# Substitutions in a minibinder against the LexA repressor

The target was the repressor LexA from a Chlamydiia bacterium.

Target sequence: MHGLTQKQRTLLDFIKQCDAMPSYRTIQRKFAYASVSTVAGHIAALKKKGYLPLPKTEDGACSVPIIGVFAEGKPLELNVRSTSVVWTAKRRETLYALHVQSAQEHILEGDILVIATSTEPCDQMLCLVEIDGNAHLRRTALEGPYIRLVALSGEEQIVAKDDIIIRAHILEIIRRL

Starting binder sequence: MTLYLRARALPRGWLLIDVVDEDGRILARILIDPRGDAWLRIAMPGTSLPEDKNPARFRIPRR

Computed backbone of the complex, before any changes:
Amino acid sequence: MHGLTQKQRTLLDFIKQCDAMPSYRTIQRKFAYASVSTVAGHIAALKKKGYLPLPKTEDGACSVPIIGVFAEGKPLELNVRSTSVVWTAKRRETLYALHVQSAQEHILEGDILVIATSTEPCDQMLCLVEIDGNAHLRRTALEGPYIRLVALSGEEQIVAKDDIIIRAHILEIIRRL
Amino acid sequence: MTLYLRARALPRGWLLIDVVDEDGRILARILIDPRGDAWLRIAMPGTSLPEDKNPARFRIPRR
């Protein structure tokens, strides 16, 4: 590593160990620099000499367990002893997958749903919800003490917040061709 | 809305075909392995598929 000071080499080695580029404040605290501007100077030197940005690694995928079966209007079937997985791009969320037995519109039997657990309503995403013990895919919007539900068909329904459990947001489907 | 198809050959004979919007978000992807098996991934509302440059990790194990 020609042309680097010892401090710059030490900083580069730290950055290589991080999952993502650390903030200048994080670097300042880690190495006890007097100011963030000192950190910026070191980063600029690493960039000028071609050491940053780091090349991307080839480990950008993760294994997502298939934990059960979804069927619209039926209880969610979960199998904690799943041995099946799918591969997808690495995300920050912990991900799970469900086999689709039956669903609406463009989601077909045999598809795999990739989901991220969440209890939050989201009007812009499909949510996995439970109502009276049955699973559904709905967009959800909080409206005071109620949640407005919109199915893929466009059918709307309103339920009390206490009558619904939001389990996850749906990120993608995977279909074998 | 305008959609684009983007085809990319990956190492060891893999092919990616992406449907991309004007903002560069990947809305759908077809992955074809060297044996000719293919998978369709579709982003659900409010999401896009993440960019992934690791071709060794695109395989979906059979079960």

All structures and outcomes described here were computed, and none was measured.

## 1. L to Q at position 40

Substituting L to Q at position 40 was a predicted regression from the current lead, which was the starting design. Binder L40 lay in the fourth strand, sharing a backbone hydrogen bond with target R175 and resting against target L177. The variant could not be placed reliably on the target. Glutamine can make the same backbone bond, so the likelier problem was a polar amide replacing a hydrophobic contact.

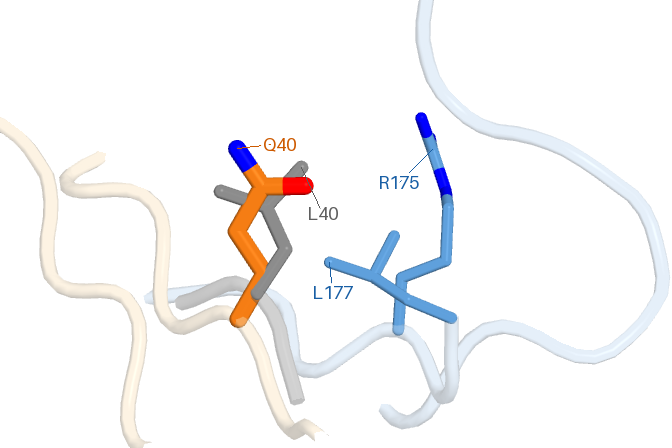
L to Q at position 40, overlaid on the earlier pose near target R175 and L177, with the old side chain gray, the new one orange and target residues blue. Each close-up shows one of several predicted models, with close polar atoms joined by dashes; some don't hold up in repeat predictions, and the text doesn't count them.

## 2. M to F at position 44

The variant with M to F at position 44 probably bound less strongly than the current lead, according to the prediction. Binder M44, in the loop after the fourth strand, lay against target I170, L171, E172 and I173 and formed a backbone hydrogen bond with L171. With phenylalanine, the binding geometry became uncertain. A rigid ring may not have fitted where flexible methionine did.

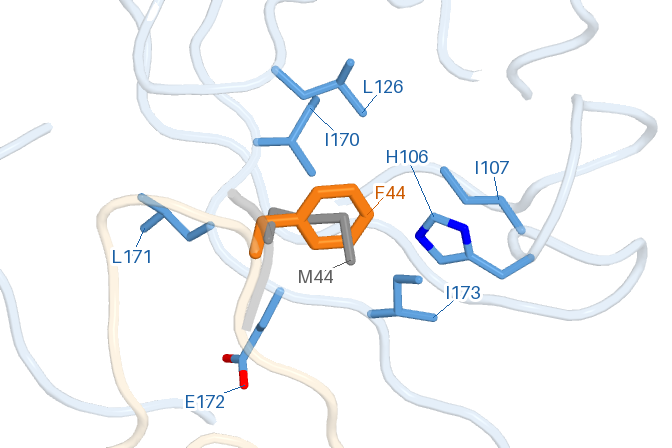
M to F at position 44, with target I170 to I173 and their neighbors.

## 3. A to L at position 43

Predicted binding by the variant with A to L at position 43 trailed far behind that of the current lead. Binder A43, in the fourth strand, only grazed target L171 and E172, yet its replacement left no dependable model of the complex. Leucine may have crowded the closely paired backbones or disturbed the binder's own fold.

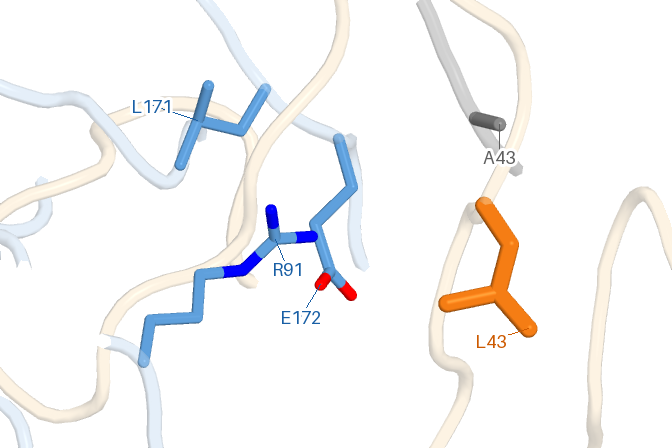
A to L at position 43, overlaid on the earlier pose near target R91, L171 and E172.

## 4. M to A at position 44

Substituting M to A at position 44 brought essentially no predicted change from the current lead, which was retained. Binder A44 lost methionine's contacts with target E172 and I173, but still touched I170 and L171 and kept the backbone hydrogen bond to L171. Together with the phenylalanine result, this suggested that preserving the backbone arrangement mattered more than filling the site.

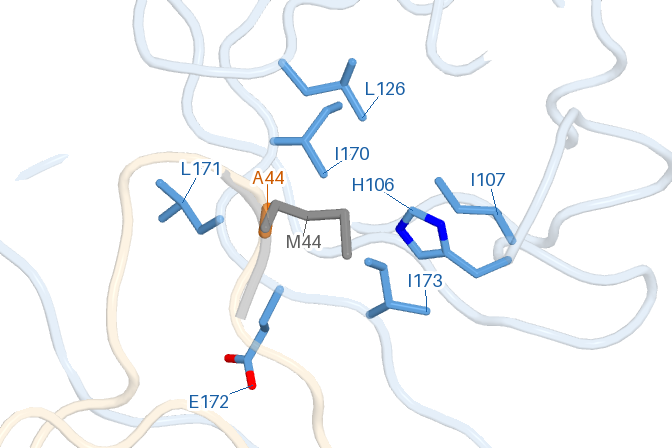
M to A at position 44, with target I170 to I173 and their neighbors.

## 5. R to D at position 62

The variant with R to D at position 62 was expected to bind about as strongly as the current lead and was not kept. Binder R62, in the C-terminal tail, had touched target R176, bringing like charges together. Aspartate removed that pairing but made no lasting contact of its own. Any relief from repulsion may have been offset by the lost contact, or the tail may have been too mobile for either to matter.

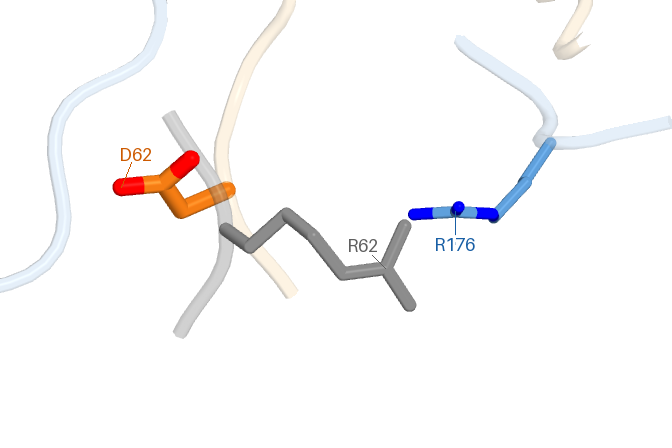
R to D at position 62, with target R176.

## 6. L to I at position 40 and L to H at position 49

Modelled binding by the variant with L to I at position 40 and L to H at position 49 fell far below that of the current lead. Binder L40 had contacted target R175 and L177, while binder L49, in the loop, had leaned on target E172. The variant had no well-defined placement. Isoleucine is hydrophobic but branches closer to the backbone than leucine, and histidine is more polar. Either substitution could have been responsible.

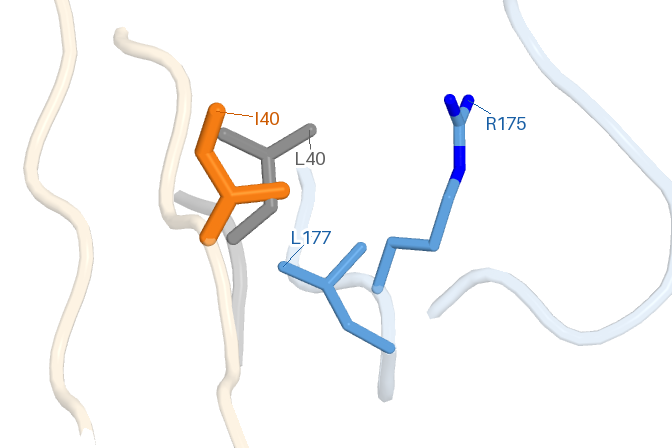
L to I at position 40, overlaid on the earlier pose near target R175 and L177.

## 7. N to E at position 54

Substituting N to E at position 54 left the prediction about level with the current lead, which stayed in place. Binder N54, a loop residue, had only brushed target D59, and glutamate found no steady partner. Elsewhere, binder R59 gained contact with target W87, while binder R41 came near the like charge of target R91. Position 54 appeared too peripheral to have much influence.

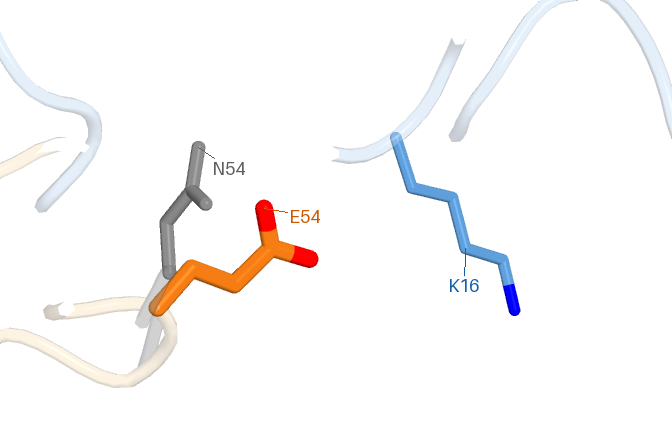
N to E at position 54, with the earlier binder overlaid on the new pose and target K16 drawn.

## 8. I to L at position 30

In the prediction, the variant with I to L at position 30 bound about as strongly as the current lead and did not replace it. Binder I30, in the third strand, had pressed against target L177, whereas leucine made only glancing contact. The small effect may have reflected the fact that binder A38 and L40 also covered this target residue.

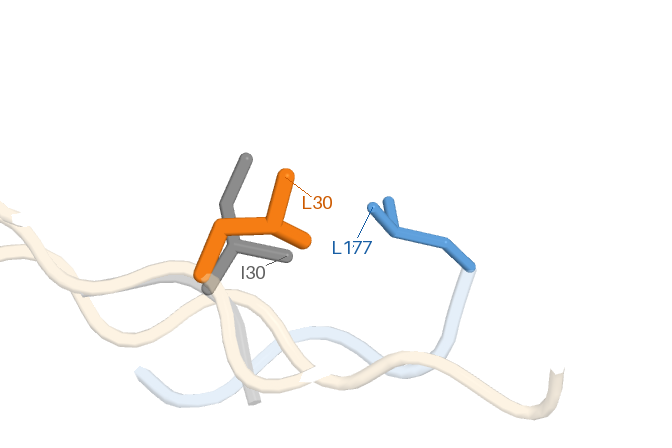
I to L at position 30, with target L177.

## 9. L to S at position 40 and P to D at position 45

Computed binding by the variant with L to S at position 40 and P to D at position 45 was far weaker than that of the current lead. Serine removed most of the side chain that had met target L177. Aspartate replaced a loop proline that lightly touched target Q124, M125 and L126, adding charge and backbone freedom. No reliable arrangement of the complex emerged, and the effects of the substitutions could not be separated.

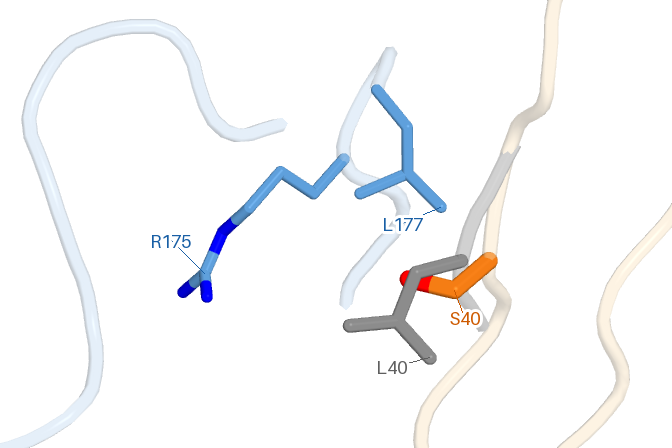
L to S at position 40, overlaid on the earlier pose near target R175 and L177.

## 10. R to I at position 41 and R to Q at position 63

Substituting R to I at position 41 and R to Q at position 63 gave a large predicted improvement, and this variant became the current lead. Binder R41, in the fourth strand, had formed hydrogen bonds with target T88 and the backbone of W87, made a salt bridge with E172 and touched I174. Isoleucine gave up the polar bonds and lay against E172 and I174. At the binder's C-terminus, neither R63 nor Q63 held a steady target contact.

Isoleucine favors strands and avoids the cost of stripping water from a charged group, which may have outweighed the lost bonds. Both substitutions also removed positive charge. Neither was tested alone, so the gain belonged to the pair.

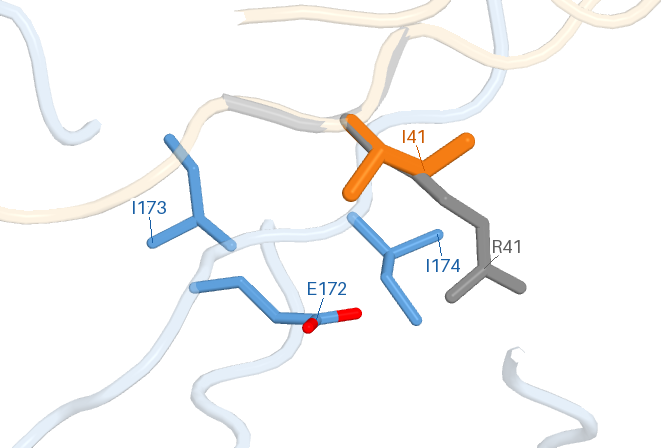
R to I at position 41, with the earlier binder overlaid on the new pose near target E172, I173 and I174.

## 11. E to R at position 51

The variant with E to R at position 51 was predicted to bind less strongly than the new lead. In the loop, binder E51 had grazed target A89. Arginine instead grazed target C18, and binder F58 gained contact with target A61. These marginal contacts did not explain the loss, although the added positive charge may have been unfavorable.

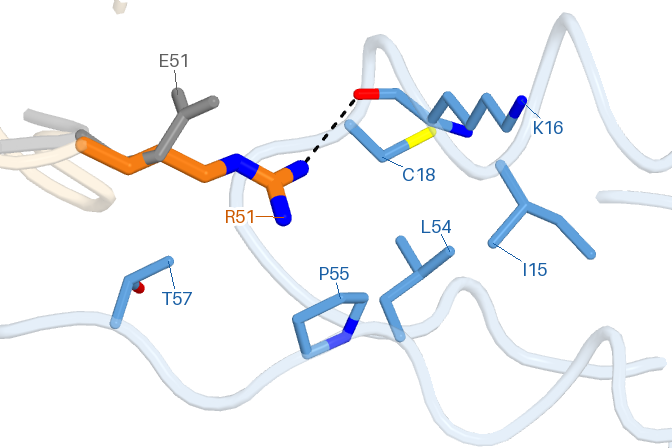
E to R at position 51, with the earlier binder overlaid on the new pose near target I15, K16, C18 and L54.

## 12. L to Q at position 40, with I41 and Q63 present

Predicted binding by the variant with L to Q at position 40 trailed that of the current lead by a wide margin. Binder L40 had still paired with the backbone of target R175 and touched L177, and glutamine again left the complex poorly defined. The same direction of effect in both backgrounds supported the inference that this site needed a well-fitting hydrophobic side chain.

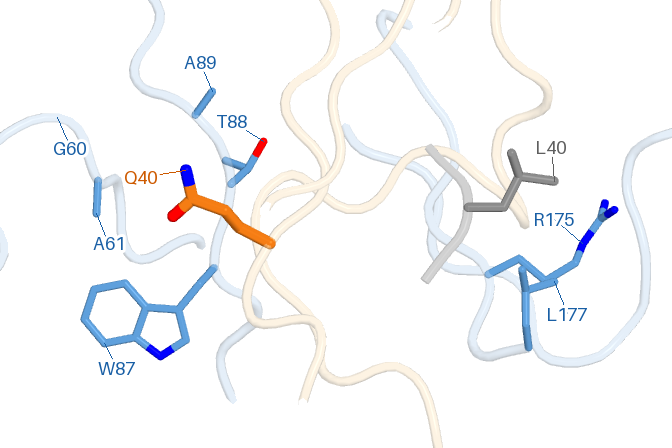
L to Q at position 40, overlaid on the earlier pose near target R175, L177 and W87.

## 13. D to F at position 52

Substituting D to F at position 52 was a predicted improvement, and the variant became the current lead. Binder D52, in the loop, had made only faint contact with target G60 and A89. Phenylalanine settled against both. Glycine and alanine offer no side-chain partner for a carboxylate, so an aromatic ring was plausibly a better cover for this patch.

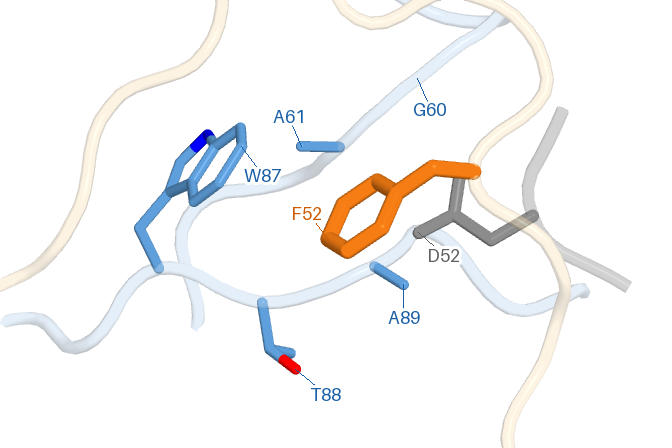
D to F at position 52, with target G60, A61, W87, T88 and A89.

## 14. W to L at position 39

The variant with W to L at position 39 was expected to bind more strongly and took over as the current lead. Binder W39, in the fourth strand, had rested against target R176. Leucine kept that contact and also reached target I174. The binder's C-terminal region gained contacts too: R57 with target W87, F58 with target T88 and I60 with target R176. Removing the bulky indole may have let this region sit closer to the target.

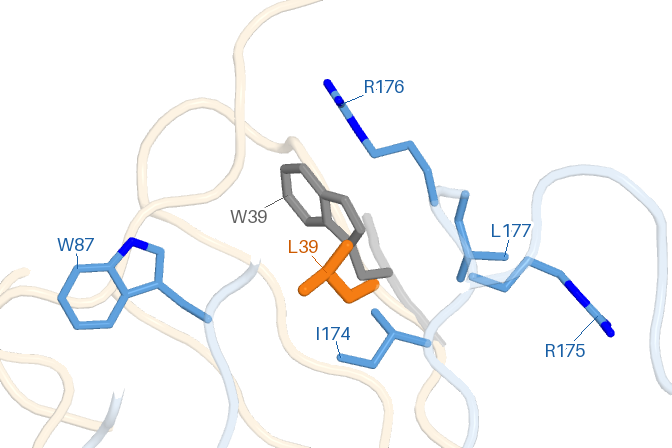
W to L at position 39, with target W87 and I174 to L177.

## 15. P to H at position 45 and P to Q at position 61

Modelled binding by the variant with P to H at position 45 and P to Q at position 61 lagged far behind that of the current lead. Binder P45 had skimmed target Q124, M125 and L126, and the backbone of binder P61 had formed a hydrogen bond with target R176. The variant's position on the target was unresolved. Proline restricts the backbone, so either substitution may have loosened a loop that held other residues in place.

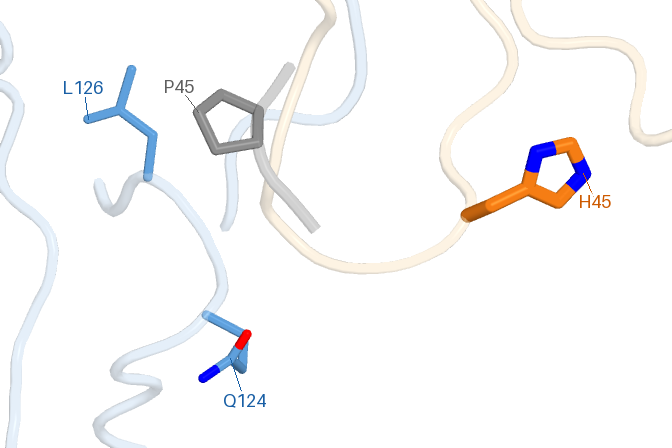
P to H at position 45, overlaid on the earlier pose near target Q124 and L126.

## 16. M to P at position 44 and N to V at position 54

Substituting M to P at position 44 and N to V at position 54 was a large predicted regression from the current lead. Binder M44 had covered target I170 to I173 and bonded to the backbone of L171, while binder N54 had lightly touched target D59, G60 and A61. No trustworthy model of the complex remained. Proline lacks an amide hydrogen and could have disrupted the backbone pairing that alanine preserved, but a contribution from valine could not be excluded.

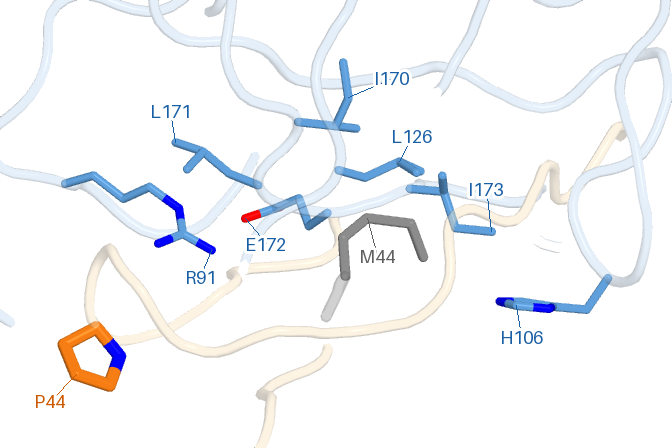
M to P at position 44, overlaid on the earlier pose near target I170 to I173.

## 17. A to T at position 38

The variant with A to T at position 38 was predicted to bind far less strongly than the current lead. Binder A38, in the fourth strand, had touched L177, the last residue of the target sequence, and shared a backbone hydrogen bond with it. With threonine, no convincing binding arrangement was found. Its branched, polar side chain may have been too large for this end of the strand pair.

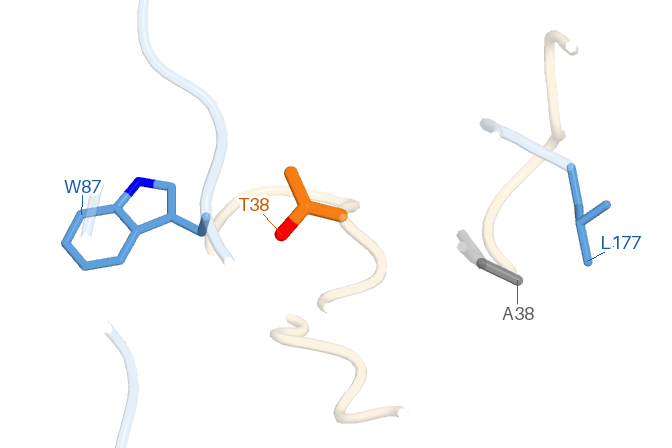
A to T at position 38, overlaid on the earlier pose near target W87 and L177.

## The final design

The best design was variant 14, with a confidently modelled interface and far better predicted binding than the starting design. It carried W to L at position 39, R to I at position 41, D to F at position 52 and R to Q at position 63.

Final binder sequence: MTLYLRARALPRGWLLIDVVDEDGRILARILIDPRGDALLIIAMPGTSLPEFKNPARFRIPRQ

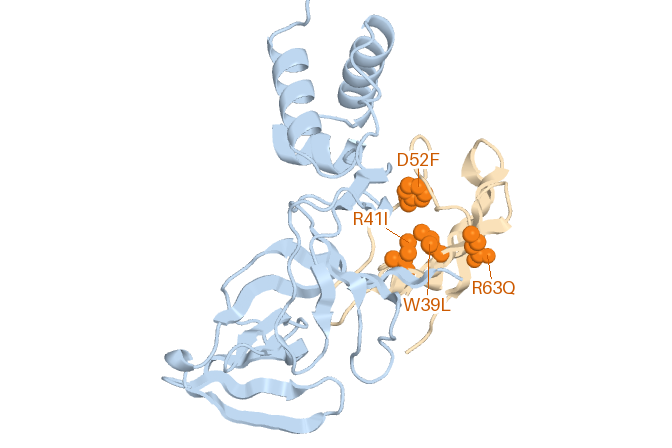
The final complex, with the target pale blue, the binder pale orange and the side chains that differ from the start shown as orange spheres.

## What the predictions favored at this target

The predictions favored a binder that paired its backbone with the target's C-terminal strand. Binder positions 38, 40, 42 and 44 formed hydrogen bonds with target L177, R175, I173 and L171, respectively. Binder G46 and T47 extended the bonding to target Q124 and L171, and binder D37 made a salt bridge with target R176.

Along the binder strand, the preferred side chains were nonpolar and closely matched in size: alanine at 38 and 43, leucine at 39 and 40, and isoleucine at 41, although the last was tested only alongside Q63. Position 44 accepted methionine or alanine. Beside the strand, the models favored phenylalanine at 52 over target G60, A61 and A89, with binder residues 57 to 59 against target W87. The substitutions tried at binder positions 30, 54 and 62 made little difference on their own.

The predictions argued against glutamine at binder position 40, larger side chains at 38 and 43, phenylalanine at 44 and arginine at 51. Introducing proline at 44 or removing it from 45 or 61 also looked risky, though that evidence came only from paired substitutions.